User: The target is a bacterial globin-sensor domain-containing protein: MGQDIFAQLVRGISIGKLKTYQIYEGFKVRAHLHKVNTEILRKAVPRFWARLEEGDEDFAKDLAQAVLVSHLDMITAVLDFLGIPHENGFFAKDMDAKPYFTEGWESRVIEKFRSVYPEALLLFYINHLRWEVLGATEAYVSVSPGPA

The starting design is a 94-residue minibinder: SRAFRRRLRRLRDKARRRVRILRENLGKFGSLSEEEKEEFISDVESLKFATPALVNFYVLPNPEDNSPEVRKLIKEILELRNEFKEIIDEMRAQ

Predicted structure:
Amino acid sequence: MGQDIFAQLVRGISIGKLKTYQIYEGFKVRAHLHKVNTEILRKAVPRFWARLEEGDEDFAKDLAQAVLVSHLDMITAVLDFLGIPHENGFFAKDMDAKPYFTEGWESRVIEKFRSVYPEALLLFYINHLRWEVLGATEAYVSVSPGPA
Amino acid sequence: SRAFRRRLRRLRDKARRRVRILRENLGKFGSLSEEEKEEFISDVESLKFATPALVNFYVLPNPEDNSPEVRKLIKEILELRNEFKEIIDEMRAQ
Repeated sequence: MGQDIFAQLVRGISIGKLKTYQIYEGFKVRAHLHKVNTEILRKAVPRFWARLEEGDEDFAKDLAQAVLVSHLDMITAVLDFLGIPHENGFFAKDMDAKPYFTEGWESRVIEKFRSVYPEALLLFYINHLRWEVLGATEAYVSVSPGPA
Repeated sequence: SRAFRRRLRRLRDKARRRVRILRENLGKFGSLSEEEKEEFISDVESLKFATPALVNFYVLPNPEDNSPEVRKLIKEILELRNEFKEIIDEMRAQ
């Protein structure tokens, strides 16, 4: 089921990372939680999905941030591989990152990292970069992009 | 899936309304005081147009549904989000 992938992303949220990057309280409030721990997140998965289905964009933004911040190891590996400047997985405030994304970068990332990180997580980050950084208007489809 | 496409259609309609509202109010922006301009930009940004994050979650469980309708809906949504940002950027440049 596709919702198993969503549950995996939610359960993978790192409380330590939320605190380290000072987004724990904001996430807790937006998520309508008294506290954040592994069991509470597991139980909240159906309610989180329902909020997304209702079109709660503010929650979607905070949830996406929580997911991505929990995977900064993957993010820094990807950006290092692509040769893109960053500070612990974050672009500098006024940096234009667009010139650093060369043709075929999506397939190269997948080829390099699909054996290291879950492919769904890689695709989630790839589409984040395409849409939030590059202003692209298409989804990157999950076909095998490597071989012709 | 039918539910996936329905969610995308609702998001597309919401994005159209947001851009339309912003365009309708753009003509008034130039005549505002500096304090009024800041309040207007703050109000517009509070609409929290975080559509790409929502699309990303919608796509996640539907990796194989890339029909022409799905692709067209995603394109329209993201183009509208880009247009919204461009208008905000133009207002800040004034």

Where do they meet?

Advisor: Binder helix 2 lies against a hydrophobic patch that includes target F6, L52, A60, L63, F124 and W131. Helix 1 faces the target's acidic E53 and E57, while helix 3 reaches target E132 and the loop after it. All structures and binding effects here are predicted by computation, not measured in a laboratory.

User: What does R7K/A50T/L54F/L60F do?

Advisor: This design is predicted to bind far worse than the start, which remains the current lead. Binder K7 lacks the arginine's salt bridge to target E53, and T50 loses a backbone hydrogen bond to target E57. Binder F54 keeps only target L52, while F60 leaves target I5, F6 and L9 for N127, W131 and A139. The binder shifts, perhaps to accommodate the larger rings, but no single mutation can be blamed.

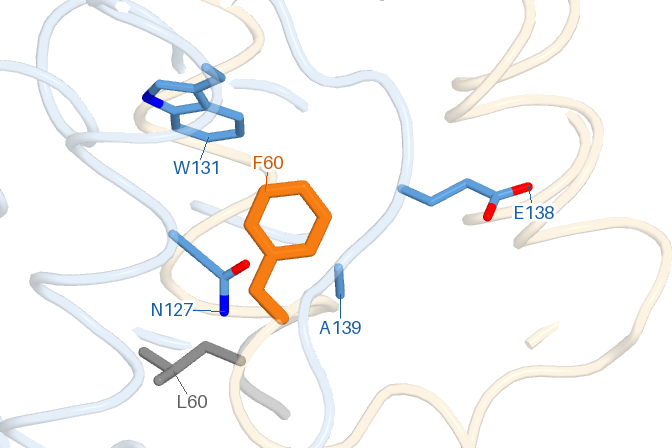
L60F is shown near target N127, W131 and A139, with the old binder laid onto the new pose, the old side chain gray, the new one orange and target residues blue. Dashes in these pictures mark polar contacts in a single prediction; the text counts only contacts that most of the models share.

User: And K48Y/F49I/F57M/L78R?

Advisor: It is also predicted to bind far worse. Binder Y48 loses contact with target D58, and M57 keeps most of the phenylalanine's neighbours but not target A60. Binder I49 gains target K61, and R78 trades target T137 for G135. The pose moves, and binder A50 and T51 lose their backbone hydrogen bonds to target E57.

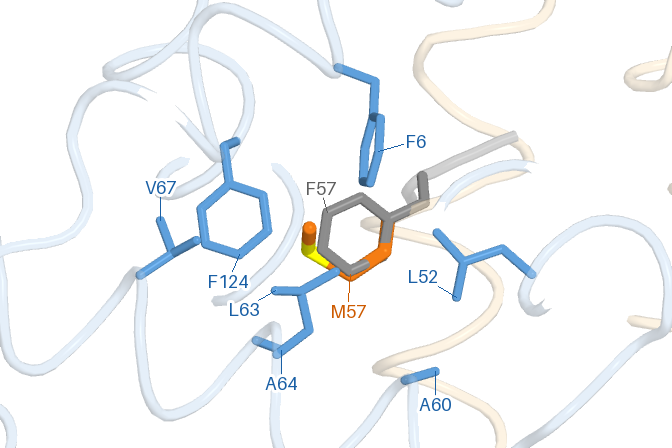
F57M is shown among target F6, L52, A60, L63 and F124.

User: What about N56V alone?

Advisor: That one mutation gives a design predicted to bind far worse. Binder N56 hydrogen-bonds to the backbone of target F124 and rests against F124 and W131. Valine keeps only the F124 packing. Its side chain cannot form hydrogen bonds, which suggests that the asparagine supplies a useful polar anchor amid the aromatic rings.

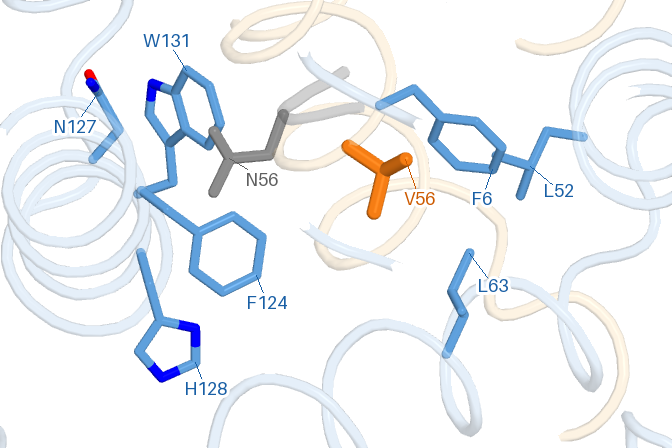
N56V is shown with target F124, N127, H128 and W131.

User: How does K48Y/A50G/L54G/N82E fare?

Advisor: It is predicted to bind far worse, so the start is still the current lead. No reliable pose emerges, leaving the new contacts unknown. Glycine removes the binder L54 side chain that lay against target L52, G55 and A60, and two glycines may loosen helix 2, but these are only possible causes.

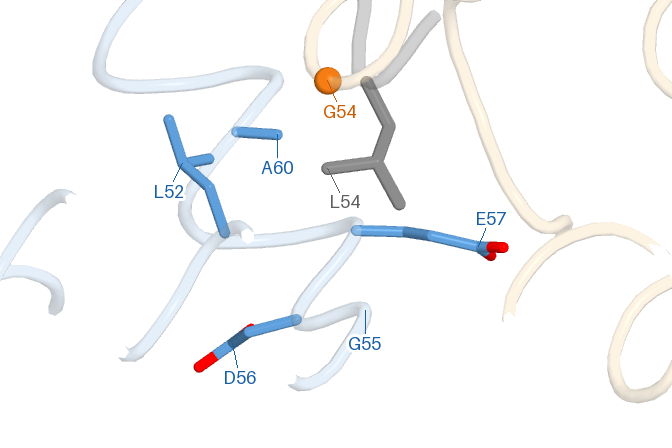
L54G is shown with target L52, G55 and A60.

User: What happens with R7M/R10V/L11F/K75N?

Advisor: The design is predicted to bind far worse and is dropped. Binder R7 and K75 give up salt bridges to target E53 and E138, their replacements touching target G55 and T137 instead. Binder F11 gains packing against target G55 and E57, while V10 has no lasting partner. Removing three positive charges near an acidic surface may contribute.

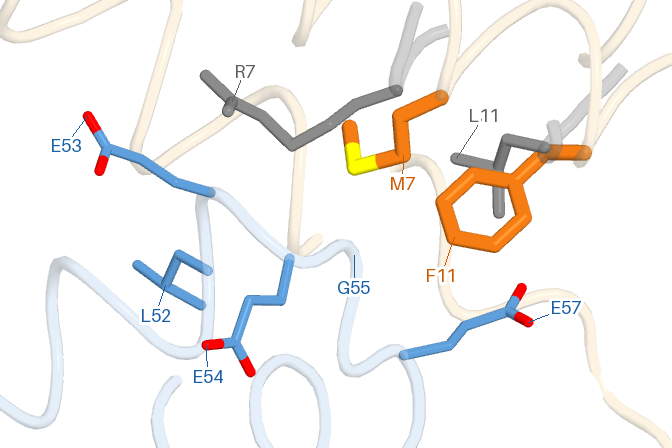
R7M and L11F are shown near target E53, G55 and E57, with the old binder laid onto the new pose.

User: What does R81M do?

Advisor: This design is predicted to bind better and becomes the current lead. Binder R81 loses its salt bridge to target E132, and methionine makes no stable contact in its place. However, binder K48 now pairs with target E132, and binder F49 settles against target K61 and Q65. The benefit may come from that rearrangement, even though binder A50 and T51 lose their backbone hydrogen bonds to target E57.

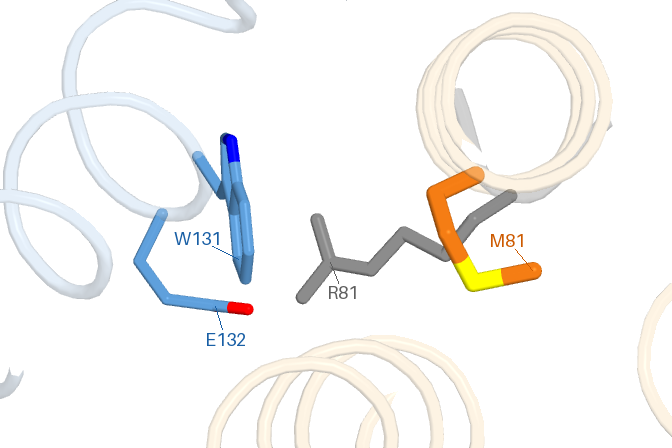
R81M is shown beside target W131 and E132.

User: And adding P52A?

Advisor: With it, the binder is predicted to bind better, so the current lead now carries R81M/P52A. Both the proline and the alanine only graze target W131 and E132. Elsewhere, binder A53 gains target A60 and binder L60 gains target I5. Alanine generally suits a helix better than proline, so helix 2 may seat more comfortably.

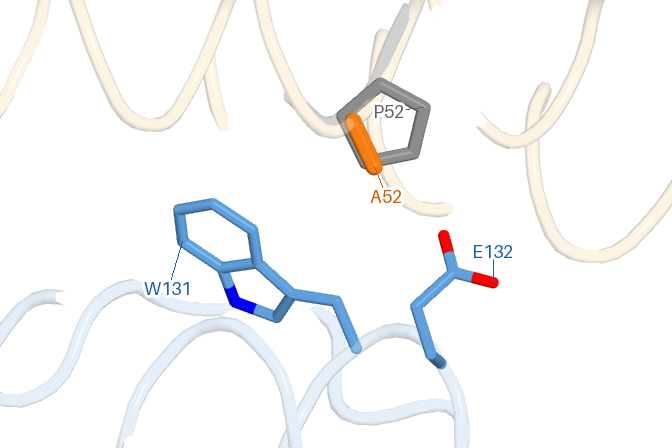
P52A is shown near target W131 and E132.

User: How about R10K?

Advisor: It is predicted to bind about as well as the current lead and is not kept. Binder R10 hydrogen-bonds to the backbone of target E53 and touches E54. Lysine holds neither contact, so they appear dispensable.

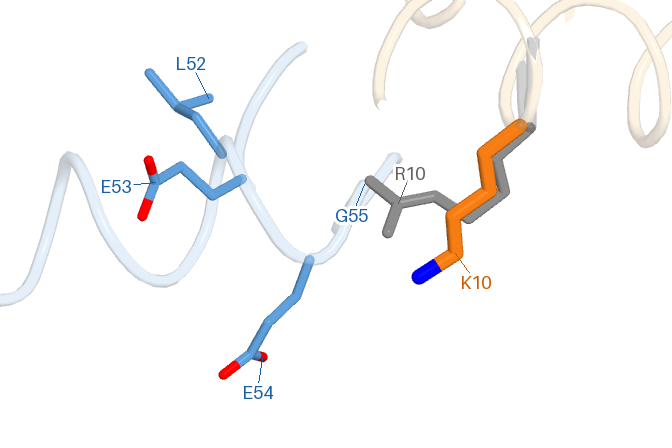
R10K is shown with target E53, E54 and G55.

User: What comes of R7P/L54Y/N56F/F57L?

Advisor: The combination is predicted to bind far worse. Binder P7 loses the salt bridge to target E53, and F56 loses the hydrogen bond to target F124 despite touching more residues. Binder L57 retains target L63 and F124 but lets go of F6, L52 and A64. A new hydrogen bond from binder Y54 to the backbone of target L52 apparently cannot compensate.

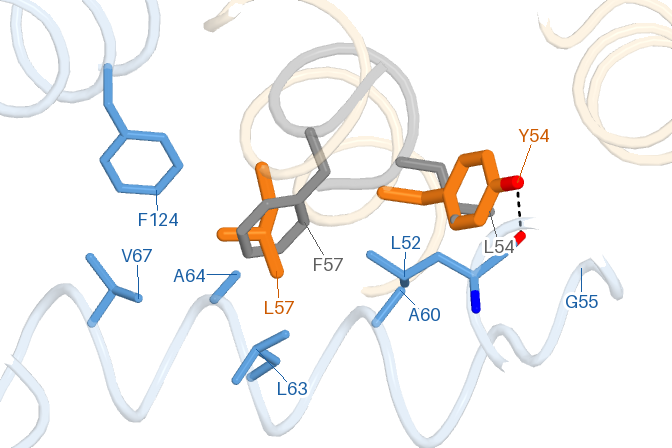
F57L and L54Y are shown among target L52, G55, A60, L63 and F124.

User: And E64D?

Advisor: Predicted binding is essentially unchanged, and the current lead stands. Neither acid at this binder loop position stays in contact with the target.

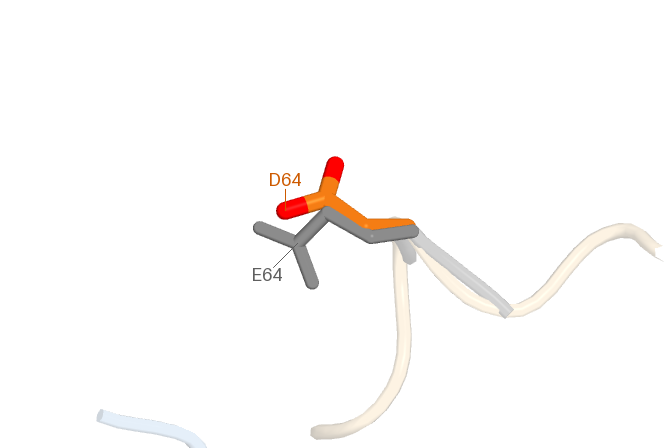
E64D is shown with no target residue close enough to draw.

User: What about R7N?

Advisor: The design is predicted to bind much the same and is not adopted. Binder N7 replaces the salt bridge to target E53 with a hydrogen bond, suggesting that this position does not need a charge.

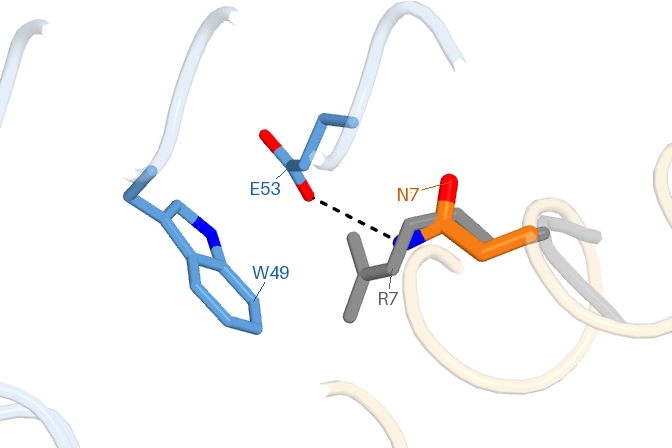
R7N is shown near target W49 and E53.

User: How does V55I fare?

Advisor: Predicted binding hardly moves, so valine stays. Either side chain leans on target W131. Binder S46 and F57 gain contacts with target K61 and L9 respectively, without evident benefit.

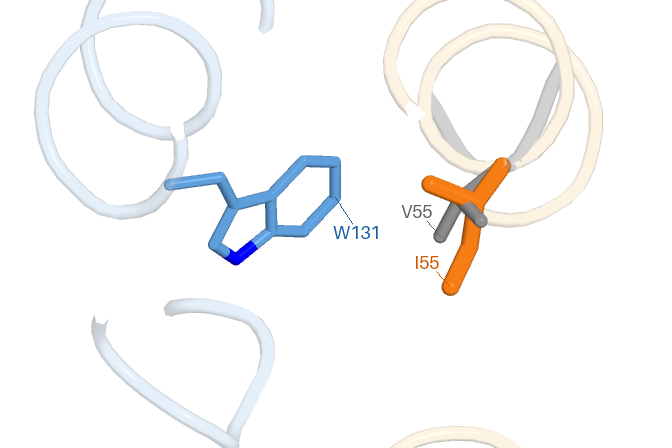
V55I is shown beside target W131.

User: What does F57D do?

Advisor: It is predicted to bind far worse. Binder F57 nestles among target F6, L52, L63, A64 and F124, whereas aspartate only brushes that pocket. Binder L60 also loses target I5 and L9. A short, charged side chain probably leaves the space unfilled and is costly to remove from water.

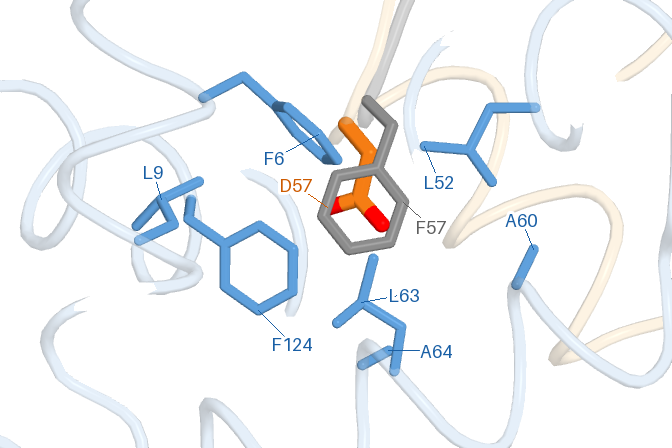
F57D is shown among target F6, L52, L63, A64 and F124.

User: And R18H/N56R/L60K/K75M?

Advisor: This design is predicted to bind far worse than the current lead. Binder H18 loses the salt bridge to target E57, and K60 abandons the hydrophobic patch of target I5, L9, A120, L123 and F124. Binder R56 gains polar contacts with target H128 and E132 but lacks the bond to F124's backbone. Binder position 75 stays marginal. Any of these losses could contribute.

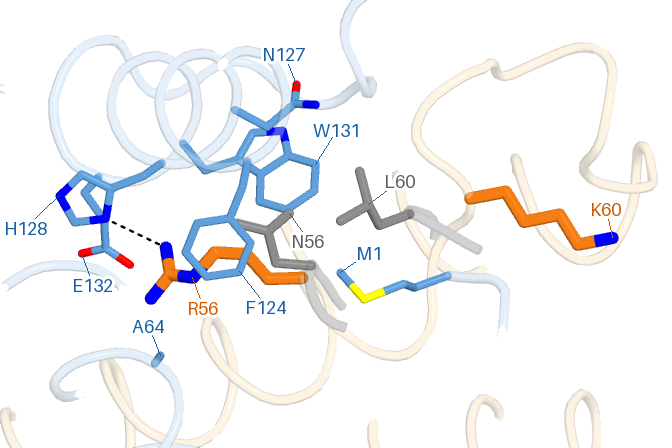
N56R and L60K are shown with target M1, F124, H128, W131 and E132.

User: What happens with E79A?

Advisor: It is predicted to bind about equally well and is not carried forward. Binder E79 rests on target T137, which alanine scarcely reaches, so that contact seems to matter little.

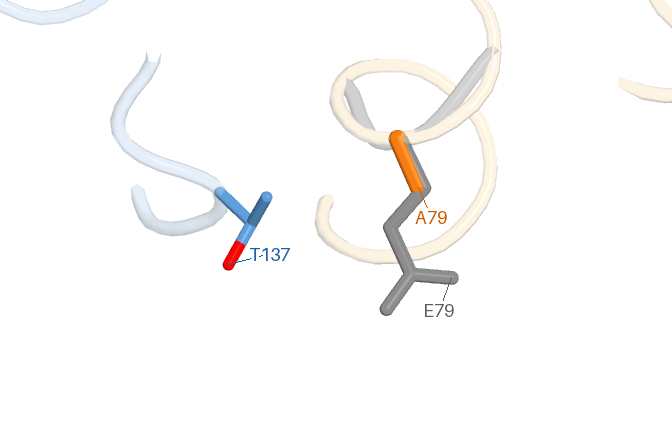
E79A is shown beside target T137.

User: How about L47R?

Advisor: Predicted binding stays level, and the current lead is unchanged. Binder L47 only skims target E57, while arginine forms salt bridges with target E57 and D58. It also approaches target K61, whose like charge may offset the gain.

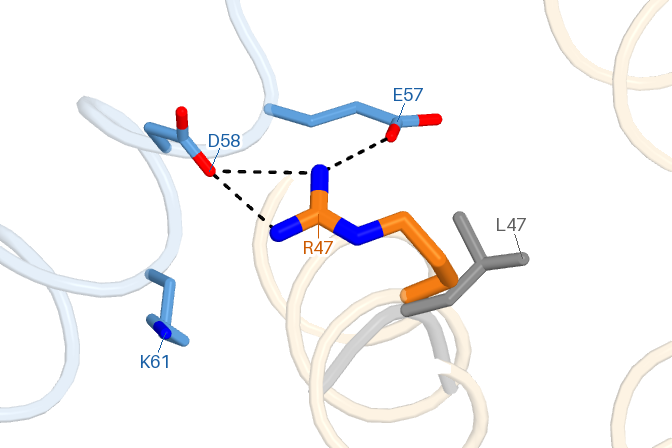
L47R is shown with target E57, D58 and K61.

User: And R7L/R10K/A50G/M81R?

Advisor: This design is predicted to bind better and becomes the current lead. Binder L7 still touches target E53 without a salt bridge, K10 keeps the hydrogen bond to that residue's backbone, and G50 eases off target E57. Restored binder R81 pairs with target E132 and hydrogen-bonds to the backbone of W131, while binder K14 gains a hydrogen bond to the backbone of target G55. R10K alone was neutral and R81M helped earlier, so context seems to matter, and no single mutation earns the credit.

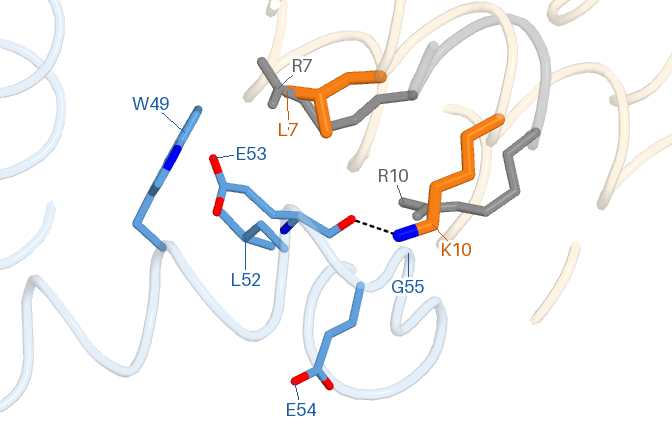
R10K and R7L are shown near target W49, E53 and E54.

User: Which design is best overall?

Advisor: That one, which is predicted to bind far better than the start. With position 81 back to arginine, its net mutations are R7L/R10K/A50G/P52A, and its interface is modelled with confidence.

Its sequence is: SRAFRRLLRKLRDKARRRVRILRENLGKFGSLSEEEKEEFISDVESLKFGTAALVNFYVLPNPEDNSPEVRKLIKEILELRNEFKEIIDEMRAQ

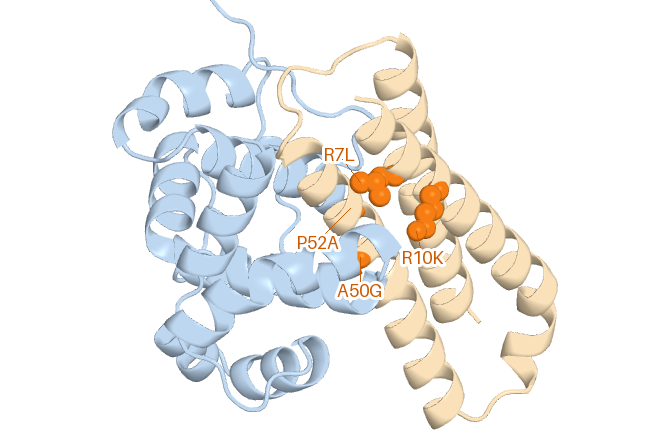
The final complex is shown with the target pale blue, the binder pale orange and side chains that differ from the start as orange spheres.

User: What does this target want from a binder?

Advisor: The predictions most clearly favor two residues on binder helix 2. Phenylalanine at 57 fills the pocket formed by target F6, L52, L63, A64 and F124, and asparagine at 56 hydrogen-bonds to the backbone of target F124. Alanine is preferred to proline at binder 52. Leucines at binder 54 and 60 appear to suit the neighbouring hydrophobic surfaces, though they were changed only in combinations. Valine or isoleucine at binder 55 serves against target W131.

Around this core, the best design keeps positive charges facing target acids: binder K14 and R18 at target E57, and binder K48 and R81 at target E132, although R81 is not indispensable. Binder positions 7, 10, 47, 64 and 79 tolerate the single mutations tried.

The predictions argue against putting an acid in the phenylalanine's pocket or giving up the asparagine's hydrogen bond. More tentatively, they disfavor replacing those two leucines with aromatic, charged or glycine residues, and stripping several positive charges at once.